Biochemist: A tryptophan sits among glutamates and small hydrophobic residues in a helical stretch of our target, a type II toxin-antitoxin system HicB family antitoxin from an Anaerolineae bacterium. The binder is a nanobody, and both chains are numbered sequentially.

Target: MSNAQEFVEGRRISLYKDENGYWIAEVPSLSGCATDGKTREETLERVKEAIELWIEAAHDHNEPIPKTF

Starting nanobody: QVQLVESGGGLVQAGGSLRLSCTASGYDDSISRMAWYRQAPGKERELVAAIGRFGATRYADSVKGRFTISRDNTKNTVSLQMDSLKPEDTAVYYCNARRSDSEEGTSEDFWGQGTQVTVSS

Co-folded model of the target and the binder:
Amino acid sequence: MSNAQEFVEGRRISLYKDENGYWIAEVPSLSGCATDGKTREETLERVKEAIELWIEAAHDHNEPIPKTF
Amino acid sequence: QVQLVESGGGLVQAGGSLRLSCTASGYDDSISRMAWYRQAPGKERELVAAIGRFGATRYADSVKGRFTISRDNTKNTVSLQMDSLKPEDTAVYYCNARRSDSEEGTSEDFWGQGTQVTVSS
Repeated sequence: MSNAQEFVEGRRISLYKDENGYWIAEVPSLSGCATDGKTREETLERVKEAIELWIEAAHDHNEPIPKTF
Repeated sequence: QVQLVESGGGLVQAGGSLRLSCTASGYDDSISRMAWYRQAPGKERELVAAIGRFGATRYADSVKGRFTISRDNTKNTVSLQMDSLKPEDTAVYYCNARRSDSEEGTSEDFWGQGTQVTVSS
């Protein structure tokens, strides 16, 4: 059962805490876009960066940006 | 004012490893992310890896699982660990910094001189 669902940059984020106490954020609409962090707030900031970097790379390769869900 | 100095390039056999390093001077909060690009003769420059100010990373599909970008914020140094190297990885590798802002300097890129990486079969 997911404890939290959040949107960052208009995209759904799967955010949860692992057994070691680290927060994990995954972006289902962007393949391979995930990060972790020590606090919830740090992890949300990192996932915003991860999304931005993912999109930058897609534009560099002239690849379409997946629609949000 | 941002200046980037690369090091660590060289000749290595396929399957080998190299670690590239890039030290930034004149770096400030306006720099939104650091990256490594590469360009082989006759090919367009391509992104290899990028790392954000807060540590988020992005890799080209061709290098995922083999290359790792990292950042030492205390020394303004970004590194690229390159493992399981292939002849296809042969290129000049460039360190890049991107300024996040402004209308006067919007999307400003700073580049190092490049370091040659040659992977022999």

Structural biologist: Every structure and binding effect here is calculated, and would need checking at the bench. The starting nanobody has no reliable predicted pose. Each design changes the running best and is compared with it.

Biochemist: What does Ile51Thr + Phe54Leu + Thr57Pro do in CDR2?

Structural biologist: The modelled interaction gets weaker. Neither version settles convincingly on the target, so contacts cannot explain the difference. We keep the starting sequence.

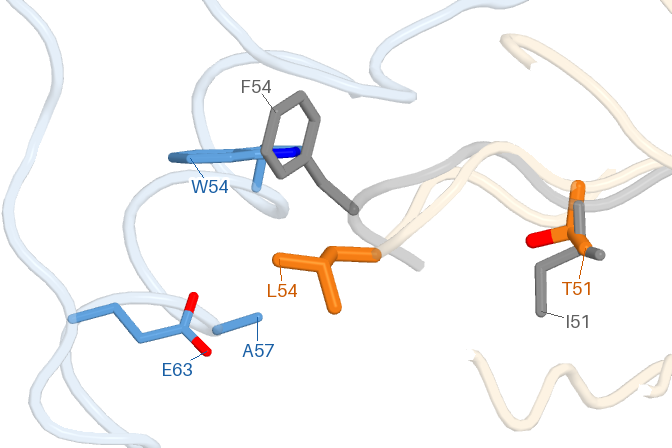
Phe54Leu and Ile51Thr near target Trp54, Ala57 and Glu63, with the old binder laid onto the new pose, old side chains gray, new ones orange and target residues blue. In every panel, a dashed line is a polar contact in that particular model; the description keeps to bonds found in a majority of the models.

Biochemist: And Phe54Leu alone?

Structural biologist: That gives a stronger modelled interaction and becomes the running best. A pose emerges in which binder Leu54 packs against target Glu45 and Glu49, while its backbone hydrogen-bonds to target Arg46 and Glu49. A branched side chain may fit along the glutamates' carbon stems better than a ring. The previous setback therefore seems to come from one or both accompanying changes.

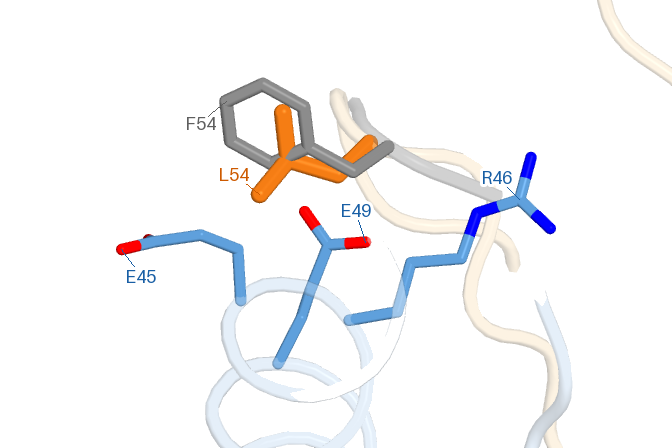
Phe54Leu with target Glu45, Arg46 and Glu49.

Biochemist: What about Ala50Leu + Ile51Leu in CDR2, together with Ser100Glu in CDR3?

Structural biologist: The modelled interaction gets much stronger, and all three carry forward. Binder Ala50 only grazed target Leu53, whereas Leu50 packs against both it and Glu56. Binder position 51 still just brushes that leucine, and position 100 has no lasting contact either way.

Elsewhere, the binder's framework Leu47 gains packing and a backbone hydrogen bond with target Asp60, while binder Tyr37 loses its hydrogen bond there. Binder Arg98 stops packing on target Glu56. Better hydrophobic filling at position 50 is plausible, but the credit belongs to the set.

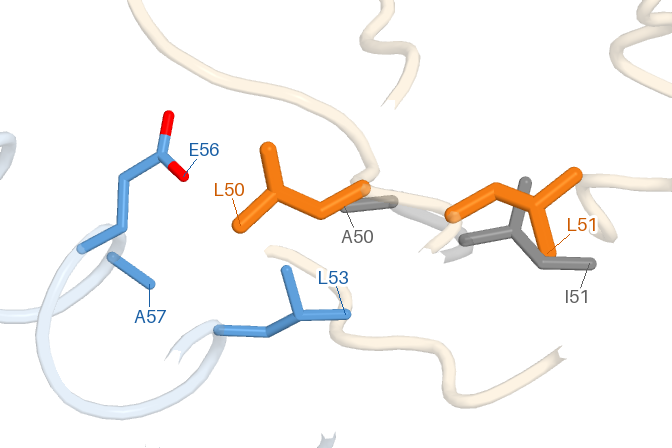
Ala50Leu and Ile51Leu with target Leu53, Glu56 and Ala57.

Biochemist: How does Gly52Leu fare in CDR2?

Structural biologist: It leaves the modelled interaction far weaker. The glycine lay lightly against target Glu49 and Leu53, and with leucine there is no dependable pose. There may be no room for the side chain, or the loop may need glycine's backbone freedom.

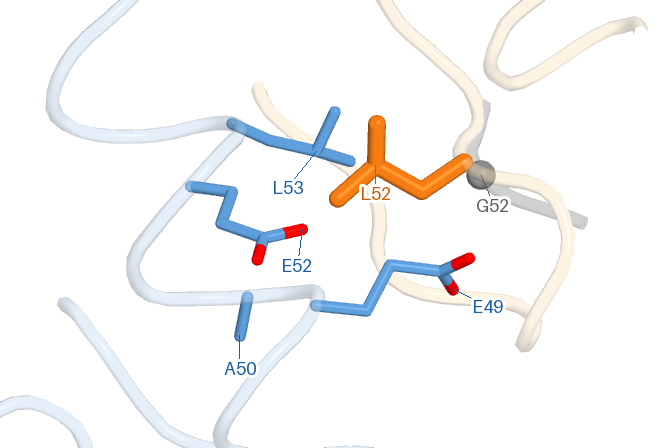
Gly52Leu laid onto the earlier pose, with target Glu49, Ala50, Glu52 and Leu53.

Biochemist: Over in CDR1, what happens with Arg33Ala?

Structural biologist: The modelled interaction weakens sharply. Binder Arg33 packed against target Leu53 and Glu56 and formed a salt bridge with that glutamate. Alanine has neither the reach nor the charge, which probably explains why the pose becomes uncertain.

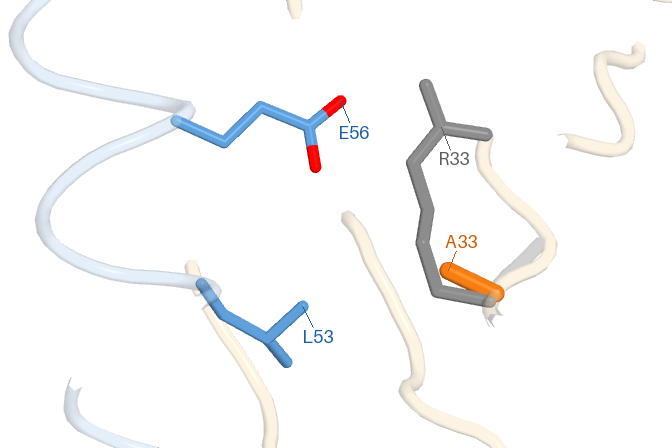
Arg33Ala laid onto the earlier pose, with target Leu53 and Glu56.

Biochemist: Suppose we take Arg33Tyr + Arg53Gln + Arg98Tyr, one in each CDR.

Structural biologist: We get a much weaker modelled interaction, with no trustworthy pose. Binder Arg33 and Arg98 both formed salt bridges with target Glu56, and binder Arg53 made a backbone hydrogen bond to target Glu49. Removing three positive charges facing an acidic surface is a likely cause, though their shares cannot be separated.

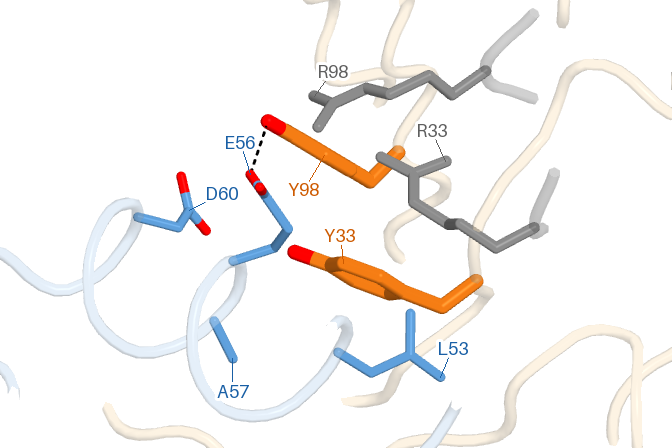
Arg33Tyr and Arg98Tyr with target Leu53, Glu56, Ala57 and Asp60.

Biochemist: Back in CDR2, what does Leu54Asn do?

Structural biologist: The modelled interaction becomes far weaker, and the placement is no longer clear. Asparagine is close to leucine in size but polar, so it presumably cannot replace the packing on target Glu45 and Glu49 that may hold the backbone hydrogen bonds in place. Given the phenylalanine result, both shape and hydrophobicity seem to count.

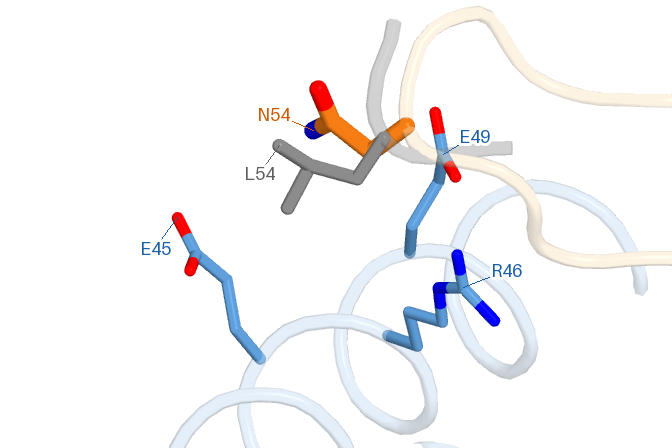
Leu54Asn with target Glu45, Arg46 and Glu49.

Biochemist: What about Arg98Phe in CDR3?

Structural biologist: A large weakening of the modelled interaction follows, and no pose is convincing. The arginine's salt bridge to target Glu56 cannot be made by an uncharged ring. With nothing else changed, this suggests the charge pair matters in its own right.

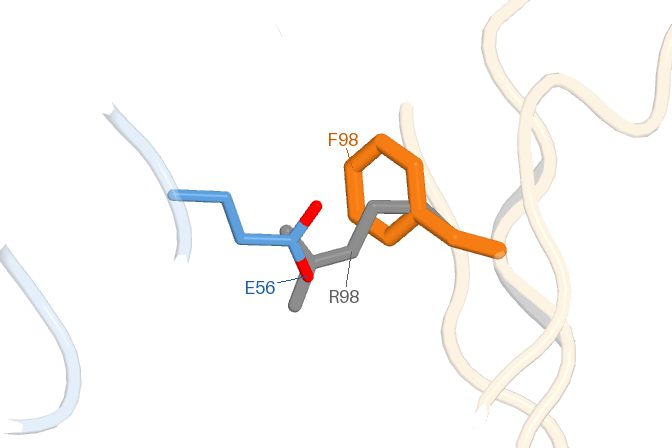
Arg98Phe laid onto the earlier pose, with target Glu56.

Biochemist: And the opposite charge, Arg98Asp?

Structural biologist: The modelled interaction is again much weaker, without a reliable pose. Aspartate gives up the salt bridge and would probably repel target Glu56. Since phenylalanine also fares badly, losing the positive partner may be explanation enough.

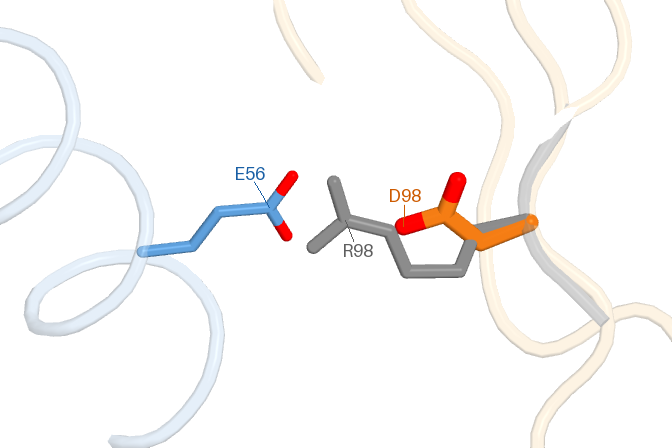
Arg98Asp laid onto the earlier pose, with target Glu56.

Biochemist: How does Arg53Lys + Thr57Ser + Arg98Tyr compare?

Structural biologist: It makes the modelled interaction far weaker, although a pose survives. Binder Lys53 keeps the backbone hydrogen bond to target Glu49, and binder Ser57 skims target Leu53 as threonine did. Binder Tyr98 finds no stable contact. The missing salt bridge to target Glu56 is the natural suspect, in line with the single changes there, but the other two are not cleared.

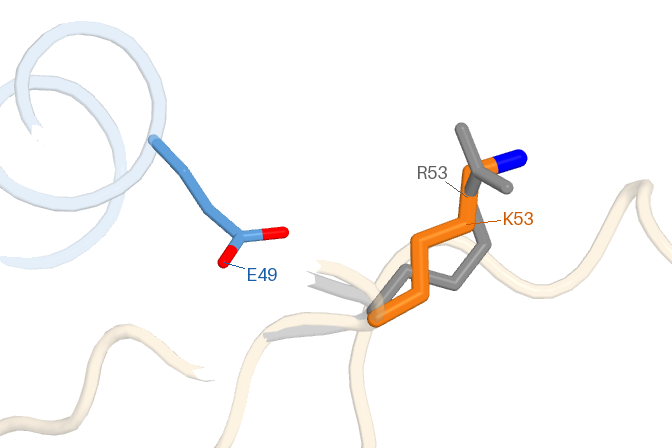
Arg53Lys with target Glu49.

Biochemist: What comes of three aromatics, Leu50Phe + Leu54Phe + Arg58Tyr?

Structural biologist: The modelled interaction gets much weaker, and the pose is unresolved. Previously, binder Leu50 packed on target Leu53 and Glu56, binder Leu54 on target Glu45 and Glu49, and binder Arg58 on target Leu53 and Trp54. Phenylalanine was already less favorable at binder position 54, so we cannot judge the other rings from this design.

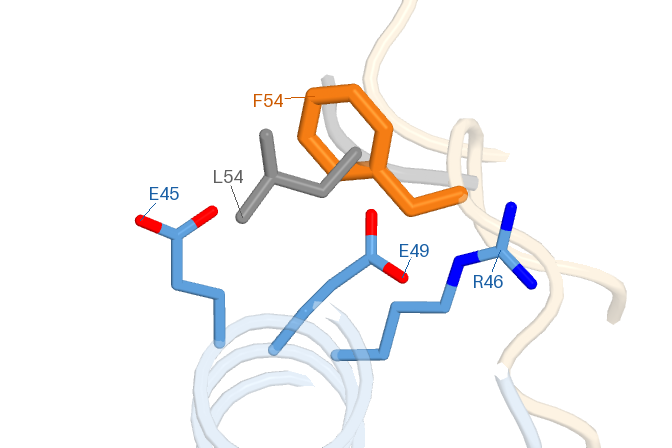
Leu54Phe with target Glu45, Arg46 and Glu49.

Biochemist: And Arg58Trp by itself, in CDR2?

Structural biologist: The modelled interaction gets stronger, making this the running best. Like the arginine, binder Trp58 packs on target Trp54, but it exchanges target Leu53 for Ala57 and His61. Its broad ring probably covers this patch better, apparently outweighing the loss of binder Leu47's backbone hydrogen bond to target Asp60.

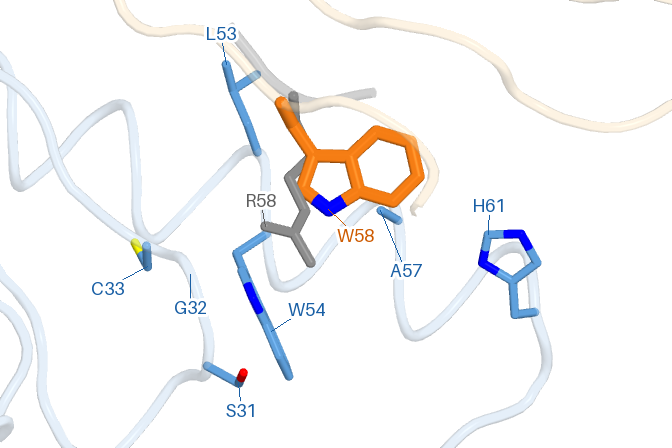
Arg58Trp with target Leu53, Trp54, Ala57 and His61.

Biochemist: What does Leu50Glu + Gly52Ser + Ala56Arg give in the same loop?

Structural biologist: A far weaker modelled interaction, with no credible pose. Binder Ala56 had packed against target Glu49 and Ala50, with a backbone hydrogen bond to that glutamate. Arginine there, or serine replacing the glycine, could crowd the helix, while binder Glu50 would put a negative charge by target Leu53 and Glu56. Any of these could contribute.

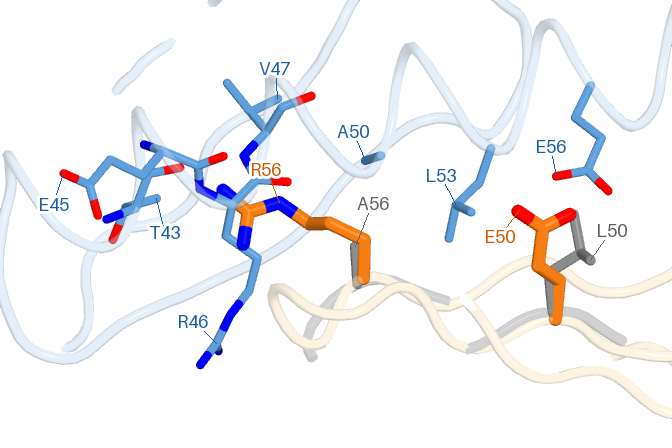
Ala56Arg and Leu50Glu laid onto the earlier pose, with target Arg46, Ala50, Leu53 and Glu56.

Biochemist: What if the only change is Leu50Gly?

Structural biologist: The modelled interaction weakens greatly. Where leucine packed on target Leu53 and Glu56, glycine makes only glancing contact with Leu53. Binder Trp58 picks up packing on that target leucine, but binder Leu47 loses its packing on target Asp60. This supports a need for hydrophobic bulk at binder position 50.

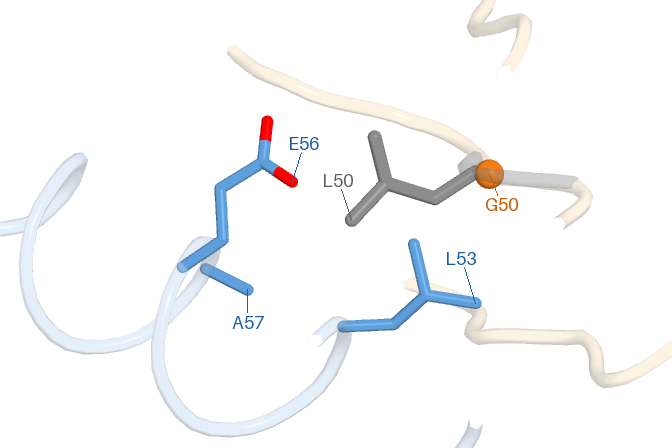
Leu50Gly with target Leu53, Glu56 and Ala57.

Biochemist: How about Asp29Phe in CDR1?

Structural biologist: The modelled interaction stays about the same. Neither side chain makes a persistent contact with the target, which probably explains why such different chemistry matters so little. The running best keeps its aspartate.

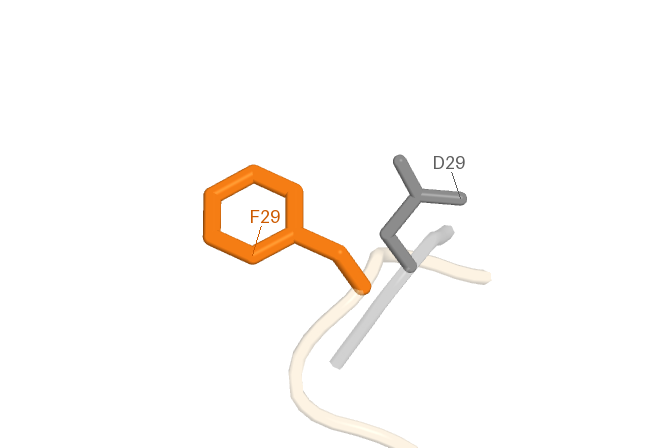
Asp29Phe, with no target residue close enough to be drawn.

Biochemist: What is the effect of Trp58Leu?

Structural biologist: The modelled interaction ends up much weaker. Leucine still packs on target Trp54 but no longer on Ala57 or His61. Binder Leu47 also loses its packing on target Ala57 and Asp60, and binder Leu50 its packing on target Glu56, although binder Arg98 regains packing there. Hydrophobicity alone seems insufficient; the ring's breadth may help seat the neighboring residues.

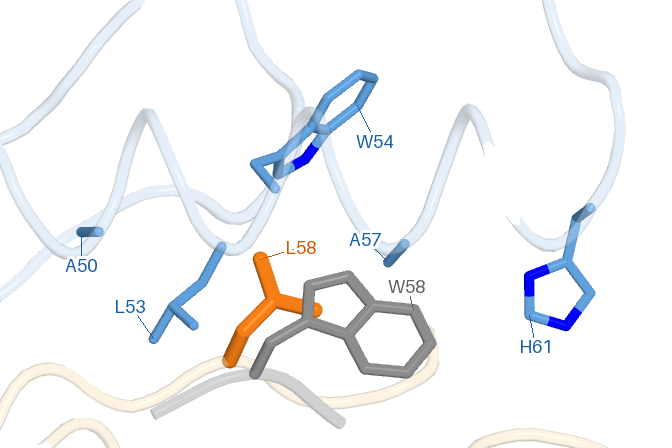
Trp58Leu with target Leu53, Trp54, Ala57 and His61.

Biochemist: And Ala56Met in CDR2?

Structural biologist: The modelled interaction gets weaker. Methionine keeps alanine's packing on target Glu49 and Ala50 and the backbone hydrogen bond, and also reaches target Thr35 and Arg46. Binder Leu54 gains packing on that arginine too. These contacts do not explain the decline, though confining a long, flexible side chain may carry a cost. Alanine stays.

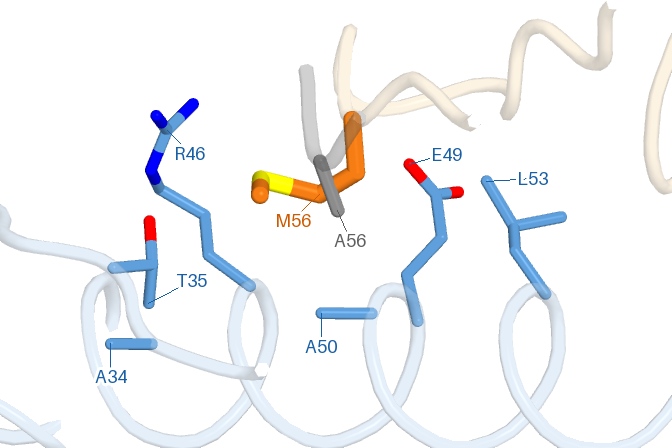
Ala56Met with target Thr35, Arg46, Glu49 and Ala50.

Biochemist: Which design comes out best overall?

Structural biologist: The one carrying Ala50Leu + Ile51Leu + Phe54Leu + Arg58Trp + Ser100Glu. Its modelled interaction is far stronger than the starting nanobody's, and its interface is predicted with confidence.

Final nanobody: QVQLVESGGGLVQAGGSLRLSCTASGYDDSISRMAWYRQAPGKERELVALLGRLGATWYADSVKGRFTISRDNTKNTVSLQMDSLKPEDTAVYYCNARREDSEEGTSEDFWGQGTQVTVSS

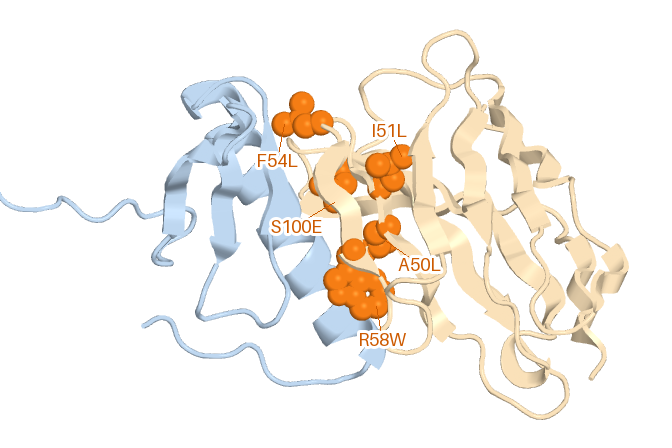
The whole final complex, with the target pale blue, the binder pale orange and side chains that differ from the start as orange spheres.

Biochemist: So what does this target want from a binder?

Structural biologist: The predictions favor a CDR2 fitted closely along the helical surface from target Glu45 to His61. Binder positions 53 through 56 all make backbone hydrogen bonds to target Glu49, with leucine preferred at 54, alanine at 56 and glycine just before them at 52.

Further along, they favor leucine at binder position 50 against target Leu53 and Glu56, and tryptophan at binder position 58 across target Trp54, Ala57 and His61. The framework's Leu47 adds packing on target Ala57 and Asp60. Target Glu56 is best met by two positive partners, binder Arg33 and Arg98.

The predictions argue against replacing either arginine with a neutral or acidic residue, enlarging binder positions 52 or 56, shrinking 50 or 58, or putting phenylalanine or asparagine at 54.